# Antibody Fv variants against a Spongiibacter DUF3081 protein

A loop glycine, hydrogen-bonded backbone to backbone with the starting antibody, distinguished this site on the DUF3081 domain-containing protein from Spongiibacter. The site also included a strand and a charged helical surface.

Target sequence: MEKRKFRPAELLRSFELVQQYGVASSDSWGREYGPIKVSSGIDGYTITLENRRASVTVNFHNTLSFSTTDRAALESLHRDIANVSRELNEVA

Starting Fv: VH: EVQLVQSGAEVKKPGASVKVSCKASGYNFEIYFMHWVRQAPGQGLEWIGGIQPKIGKAFYRRKFQGRVTMTADTSTSTVYMELSSLRSEDTAVYYCARGPGGFGLFEYWGQGTLVTVSS VL: DVQVTQSPSSLSASVGDRVTITCRSSESVINEDDFEQLSWYLHKPGKAPQLLIYEASIRESGVPDRFSGSGSGTDFTLTISSLQPEDFATYYCQQGKHTPPTFGQGTKVEIK

The two are predicted to dock like this:
């Protein structure tokens, strides 16, 4: 099964949607919508999107950092981000 | 643990309205769509509509447009579906269901509410 | 509306049998991110439907591995590799790519 790769621009758009339409997380400084939490790094230049299994961080130079190499966890993260983004684009 | 608990069975006459509730617990109510799906006797499952509880925006299947209203009360974590101008063919079990964040995927379901419309 | 058609409408099988149910969508259910928006549910009388398979082939948490899904685009299959007594139910496929989401007519699986 062929799956799309993470793209920094799409991750930034998803971050913006969750910032705008999500809610403050009760147990972290970020915001959340559905299974996805988003947050900014302490330096103000990085953003992180995460679910229960994995996270992806978009770094200052648009490089990506992942919390794991587990392929299934990363696929679940990509899936959750995509679903949340699609839903929030419909609601907007 | 995610739980969706619905109001009890209803018996209505044609032309009346019914309002079914679905109380959610075990998750952050505001950040998931809530859907309603029904099953008439001897028939399959039919999506009615859904609502984003924080924003309050609802989407309805065309055949129910004008007869259905979905609302949410975030203070009680409860979604309501009101169906008006009831007909005998509206007799069904009505389910609320929550997805993981995608439109049209139903991961958790309420126990169902039987609505009987008889003359 | 996108039509979803299941086959067969009903079947009878013995415990231990391999059961195959097919599902055809009138339009492709692959979304913009290349995920198949096709799921399978188990439904027993008097109970809520239970999600078994989503995105064509991914088992929901807690679902036994005797349940598997396959297919892409418009044609999909649910397989029960070794039917158990608790598997008698009606099975539904459902597309979630197109609004409204729509269900197949159901396949009733009866244990001999």
């Amino acid at each position: 099964m062929e799956k799309r790769k993470f793209r920094p621009a799409e991750l930034l758009r998803s971050f913006e949607l969750v910032q705008q339409y999500g809610v403050a997380s009760s147990d972290s400084w970020g915001r959340e919508y559905g299974p996805i939490k988003v947050s900014s790094g302490i330096d103000g230049y990085t953003i992180t999107l995460e679910n229960r299994r994995a996270s992806v961080t978009v770094n200052f130079h648009n490089t990506l950092s992942f919390s794991t190499t587990d392929r299934a966890a990363l696929e679940s993260l990509h899936r959750d981000i995509a679903n949340v983004s699609r839903e929030l684009n419909e609601v907007a | 643990e995610v739980q969706l608990v619905q109001s009890g069975a209803e018996v209505k006459k044609p032309g009346a309205s019914v309002k079914v509730s679905c109380k959610a617990s075990g998750y952050n109510f505001e950040i998931y769509f809530m859907h309603w799906v029904r099953q008439a006797p001897g028939q399959g499952l039919e999506w009615i509509g859904g609502i984003q509880p924080k924003i309050g925006k609802a989407f309805y299947r065309r055949k129910f447009q004008g007869r259905v209203t979905m609302t949410a009360d975030t203070s009680t974590s409860t979604v309501y579906m009101e169906l008006s101008s009831l007909r005998s063919e509206d007799t069904a079990v009505y389910y609320c269901a929550r997805g993981p964040g995608g439109f049209g995927l139903f991961e958790y379901w309420g126990q169902g509410t039987l609505v009987t419309v008889s003359s | 509306d996108v039509q979803v058609t299941q086959s067969p409408s009903s079947l009878s099988a013995s415990v231990g049998d391999r059961v195959t149910i097919t599902c055809r969508s009138s339009e492709s259910v692959i979304n913009e991110d290349d995920f198949e928006q096709l799921s399978w549910y188990l439904h027993k009388p008097g109970k809520a439907p239970q999600l078994l398979i989503y995105e064509a082939s991914i088992r929901e948490s807690g679902v036994p591995d005797r349940f598997s899904g396959s297919g892409s685009g418009t044609d999909f299959t649910l397989t029960i590799s070794s039917l158990q007594p608790e598997d008698f139910a009606t099975y539904y496929c459902q597309q979630g790519k197109h609004t409204p989401p729509t269900f197949g007519q159901g396949t009733k699986v009866e244990i001999k």

All structures and effects were computed by modelling, and none was confirmed experimentally. Numbering ran sequentially along each chain.

## Heavy E to Q at position 30

Replacing heavy E30 with Q was predicted to improve binding, and the candidate became the parent sequence. This CDR-H1 glutamate had rested against target V23, whereas glutamine made no lasting contact, leaving the gain without a clear explanation.

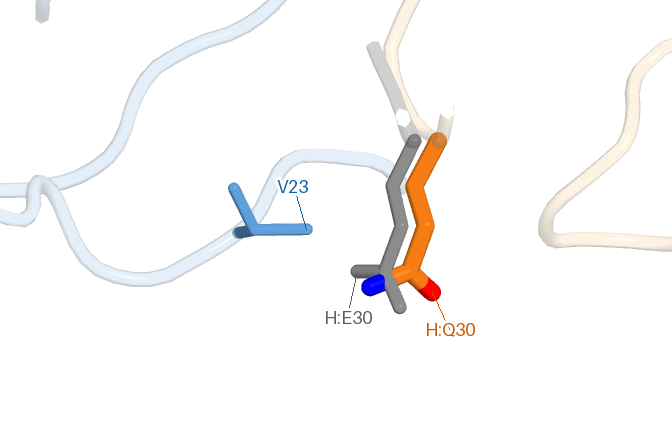
Heavy E to Q at position 30 beside target V23, with the old side chain gray, the new orange and the target blue. In every panel, a dashed line is a polar contact in that particular model; the text counts only contacts that most of the models share.

## Heavy I to L at position 31 and G to Y at 101; light E to W at 55

Predicted affinity fell sharply with these replacements, and no reliable pose emerged. Previously, heavy I31 had covered target V23 and E32 through G34, heavy G101 had grazed the helix, and light E55 had formed a salt bridge with target R79. Any of these sites could have been disrupted.

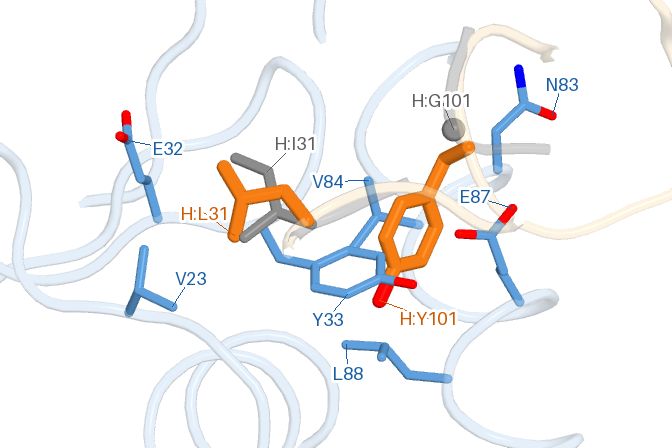
Heavy L31 and Y101, overlaid on the earlier pose near target V23, Y33, N83 and E87.

## Heavy G to L at position 101

Leucine at this CDR-H3 position was predicted to bind far worse and gave no dependable pose. Glycine had lain just against target N83, V84 and E87, suggesting little room for a side chain.

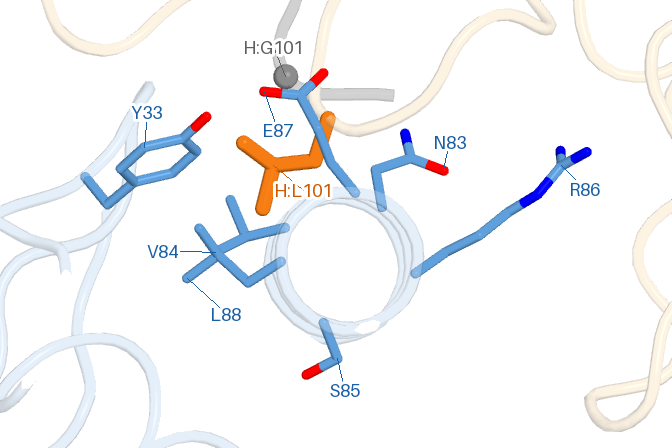
Heavy G to L at position 101, overlaid on the earlier pose near target N83, V84 and E87.

## Heavy N to T at position 28

Threonine left predicted affinity essentially unchanged and was not retained. Both small polar residues only brushed target V23 and E32.

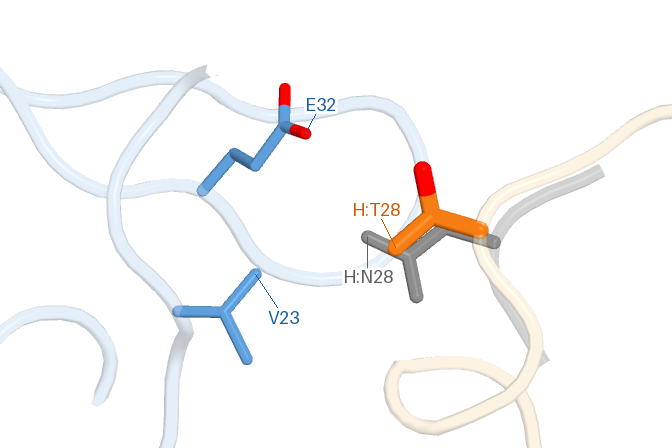
Heavy N to T at position 28 near target V23 and E32.

## Heavy I to S at position 31

Serine was expected to enhance affinity and was carried forward. It gave up isoleucine's packing against target V23 and E32 but kept the Y33 contact and the backbone bond to G34, adding another hydrogen bond to that glycine. Hydrophobic bulk therefore appeared dispensable here.

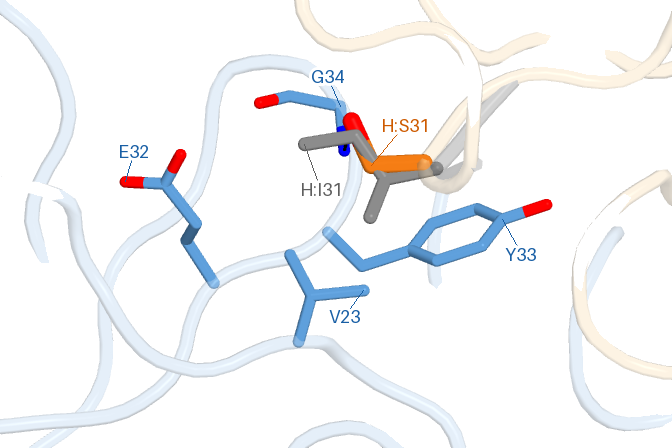
Heavy I to S at position 31 with target V23, E32, Y33 and G34.

## Light D to S at position 34

Predicted binding was similar with serine at this CDR-L1 position, so the parent sequence stood. Both residues bonded to target R4 through their backbone, which probably made the side chain unimportant.

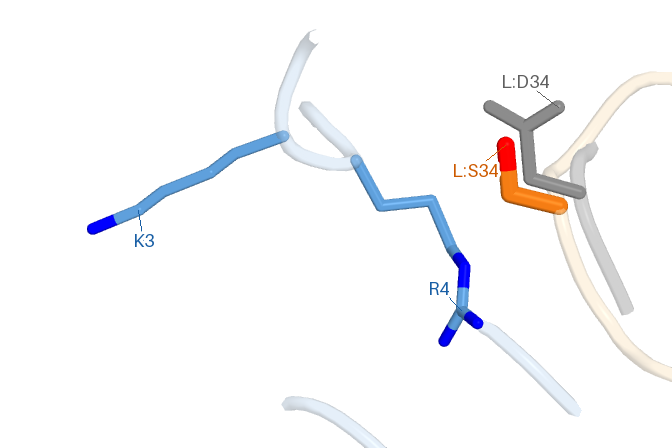
Light D to S at position 34 near target K3 and R4.

## Heavy Y to M at position 32; light D to E at 33 and S to K at 57

This candidate was predicted to bind much worse and could not be placed reliably. In the parent sequence, heavy Y32 lay against target G34, light D33 touched target A82 near the like-charged E10, and light S57 had no steady partner. Their individual effects remained unresolved.

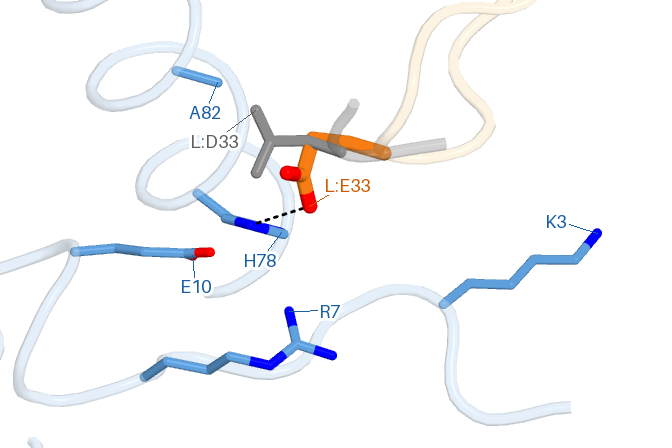
Light D to E at position 33 near target E10, H78 and A82.

## Heavy N to Y at position 28; light F to Y at 35 and G to D at 96

Together, these replacements were predicted to impair binding. Heavy Y28 traded asparagine's hydrogen bond with target E32 for one with S26. Light Y35 kept its packing and added hydrogen bonds to target H78 and the R79 backbone, while light position 96 stayed out of steady contact. The extra bonds evidently did not offset the costs.

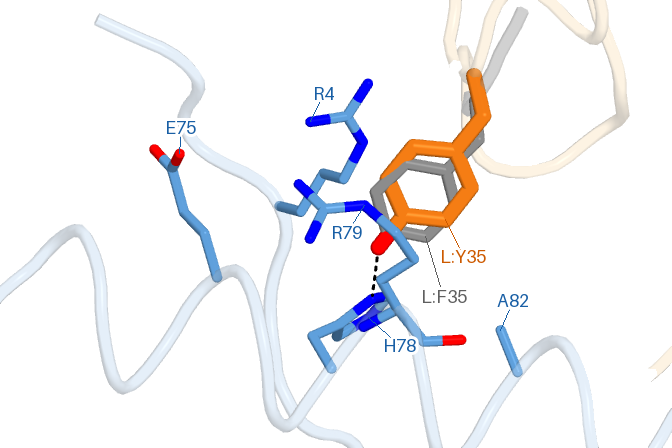
Light F to Y at position 35 with target R4, H78 and R79.

## Light E to W at position 32

Tryptophan at this CDR-L1 position was expected to reduce affinity. Neither residue contacted the target consistently, but light F35 lost its packing against target R4, so the effect may have been indirect.

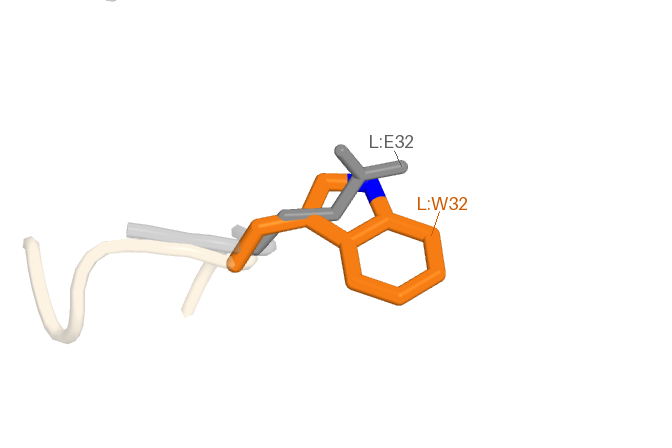
Light E to W at position 32, with no target residue close enough to draw.

## Heavy Q to E at position 30 and P to S at 100

Predicted affinity rose with this pair, and both entered the parent sequence. Heavy position 30 still only skimmed target V23 and Y33, as position 100 did target P35. Heavy F103 gained a backbone hydrogen bond to target E87, while heavy Q52 lost its bond to target Y33. Removing proline may have let CDR-H3 adjust, though that replacement was not tested alone.

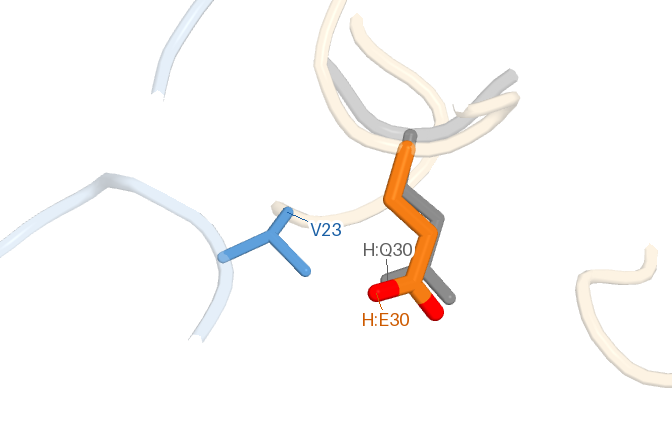
Heavy Q to E at position 30 beside target V23.

## Heavy K to N at position 57 and G to A at 101; light E to W at 32

Predicted binding was far weaker for this combination. Heavy position 57 shifted its hydrogen bond from the backbone of target E90 to that of V91, and light W32 reached target E10. Heavy A101 contacted target P35 and N83 but lost glycine's backbone bond to V84. Crowding there was plausible, although light W32 had already been unfavorable alone.

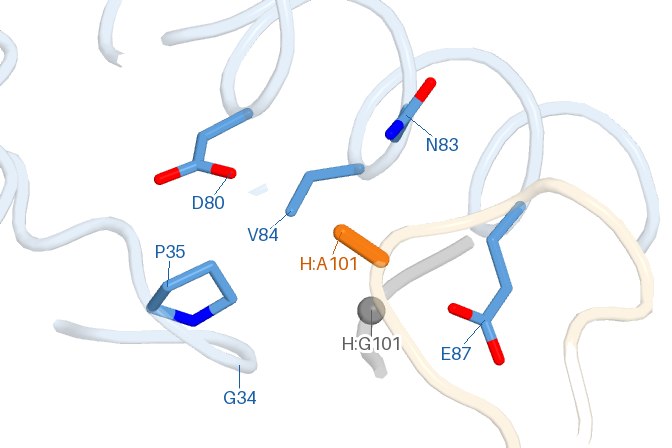
Heavy G to A at position 101 near target P35, N83 and V84.

## Heavy N to T at position 28, S to I at 31 and F to L at 103

Predicted affinity fell with these replacements. Heavy T28 lost the hydrogen bond to target E32, while heavy I31 regained its broad packing. In CDR-H3, L103 touched target E90 but lacked the backbone bond that F103 had made to target E87.

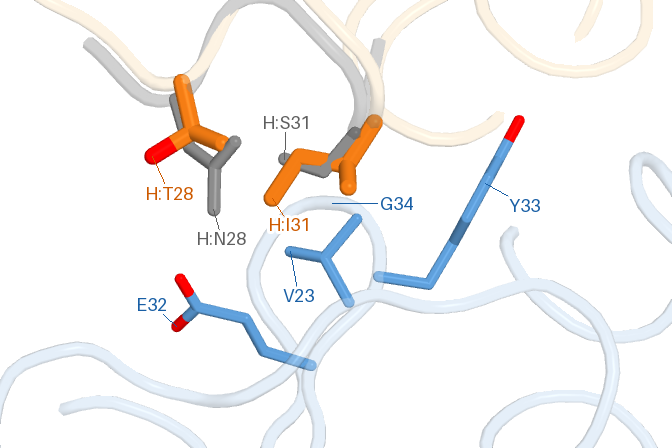
Heavy replacements T28 and I31 with target V23, E32, Y33 and G34.

## Heavy N to T at position 28 and S to I at 31

This pair alone left predicted affinity about level and was not adopted. Both residues made the same contacts as in the preceding candidate, implicating heavy L103 in that loss. Serine's earlier advantage over isoleucine apparently depended on the surrounding sequence.

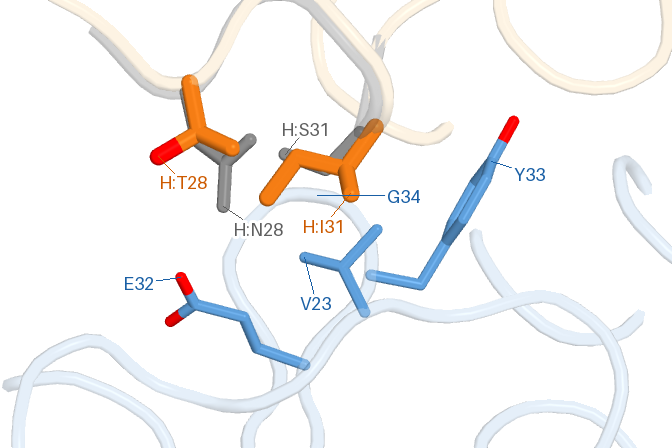
Heavy replacements T28 and I31 beside target V23 and E32 through G34.

## Heavy S to A at position 31, I to L at 55 and G to Y at 102

This candidate was predicted to bind better and became the parent sequence. Heavy A31 preserved the contacts with target Y33 and G34, and L55 in CDR-H2 kept target V91 but released Y21. Heavy Y102 exchanged glycine's backbone bond to target E87 for packing against N83. Its ring may have filled space along the helix, but no replacement could be credited separately.

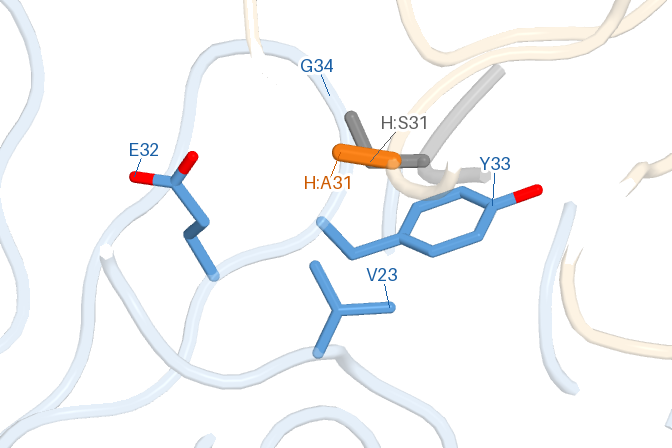
Heavy S to A at position 31 near target Y33 and G34.

## Heavy G to F at position 101 and Y to G at 102; light F to Y at 35

These replacements were expected to reduce affinity. Heavy F101 pressed against target P35, D80 and N83, where glycine had made at most light contact. Heavy G102 regained a backbone bond to target E87 as heavy F103 lost its own. Light Y35 hydrogen-bonded to target H78 but stopped packing against H78, A82 and N83, suggesting a poorer fit along the helix.

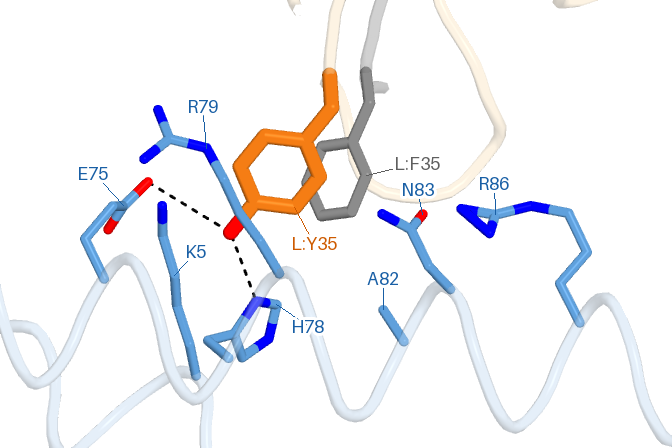
Light F to Y at position 35 with target H78, R79, A82 and N83.

## Heavy N to M at position 28; light F to S at 35

Predicted affinity fell steeply with this pair. Heavy M28 touched target V23 and E32 without asparagine's hydrogen bonds to E32 and the A24 backbone. Light S35 reached only target R79, whereas phenylalanine had also covered H78, A82 and N83. Either loss could have contributed.

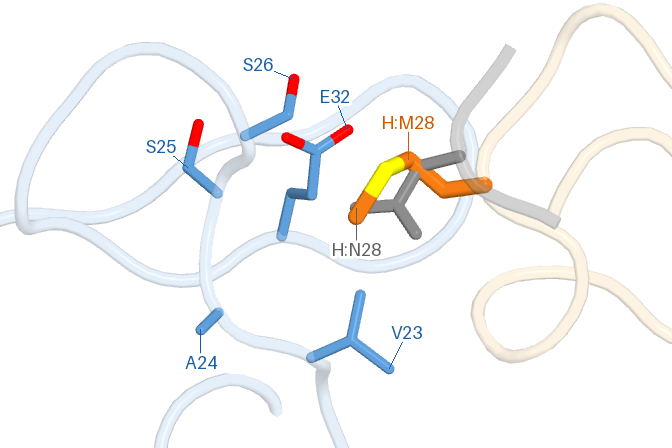
Heavy N to M at position 28 near target V23, A24 and E32.

## Light N to I at position 31

Isoleucine at this CDR-L1 position made little difference to predicted binding and was not kept. Both residues lay against target R86, a contact that apparently did not require a polar side chain.

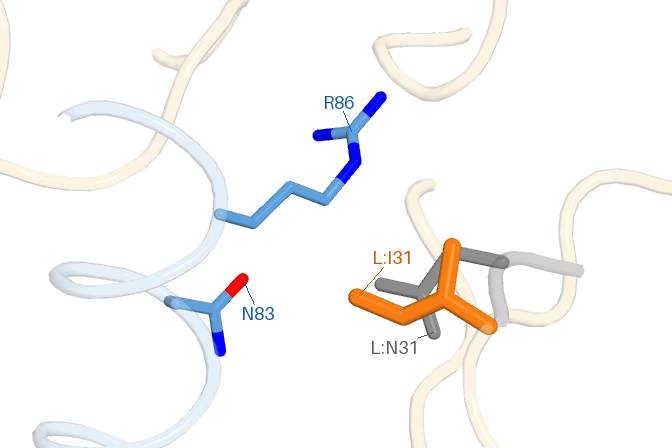
Light N to I at position 31 beside target N83 and R86.

## Heavy L to V at position 55; light N to D at 31

This candidate was predicted to bind about as well as the parent sequence, which was retained. Heavy V55 kept target V91 and added Y21, while light D31 left target R86 and only grazed N83. The effects may have been small or offsetting.

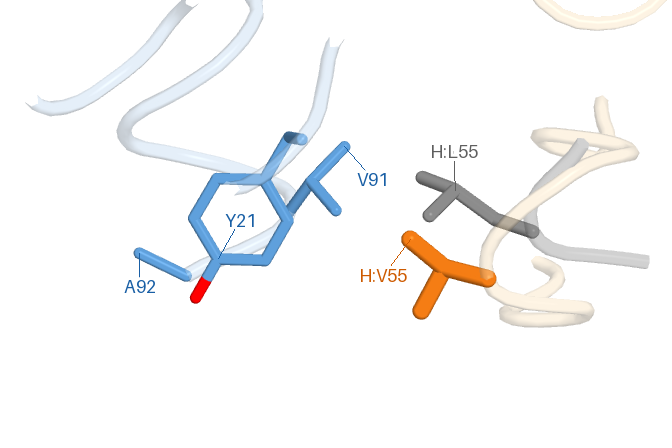
Heavy L to V at position 55 with target Y21, V91 and A92.

## Selected sequence and site preferences

The best candidate overall differed from the start by heavy A31, L55, S100 and Y102, and its predicted binding was far stronger.

Selected Fv: VH: EVQLVQSGAEVKKPGASVKVSCKASGYNFEAYFMHWVRQAPGQGLEWIGGIQPKLGKAFYRRKFQGRVTMTADTSTSTVYMELSSLRSEDTAVYYCARGSGYFGLFEYWGQGTLVTVSS VL: DVQVTQSPSSLSASVGDRVTITCRSSESVINEDDFEQLSWYLHKPGKAPQLLIYEASIRESGVPDRFSGSGSGTDFTLTISSLQPEDFATYYCQQGKHTPPTFGQGTKVEIK

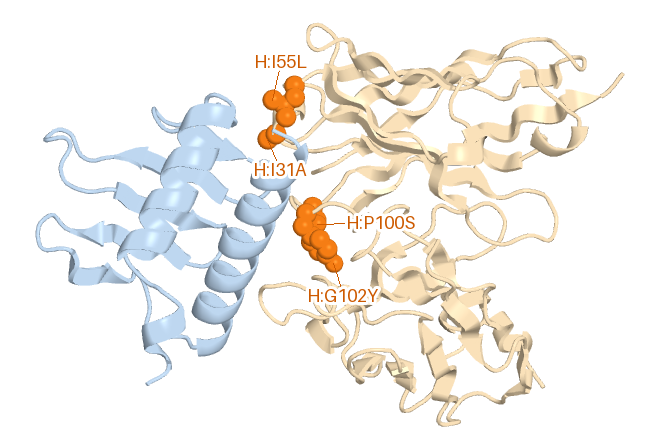
The whole final complex, with the target pale blue, the binder pale orange and side chains differing from the start as orange spheres.

Along the target's strand and loops, the predictions favored a backbone bond from heavy position 31 to target G34, for which alanine or serine sufficed. Heavy Y32 also contacted that glycine, and polar heavy N28 bonded to target E32 and A24, though threonine was tolerated. Target V91 was met by hydrophobic residues at heavy positions 33, 55 and 59.

Along the helix, the favored arrangement was glycine at heavy position 101, followed by aromatic Y102 against target N83 and F103 with its backbone bonded to target E87. Light F35 covered target H78, R79, A82 and N83, while acidic light D33 and E55 paired with target R86 and R79, respectively.

The predictions argued against leucine at heavy position 101 or 103 and tryptophan at light position 32. Other replacements of heavy G101, and those of heavy Y32 and light D33, F35 and E55, also accompanied weaker predicted binding, but were tested only in combinations.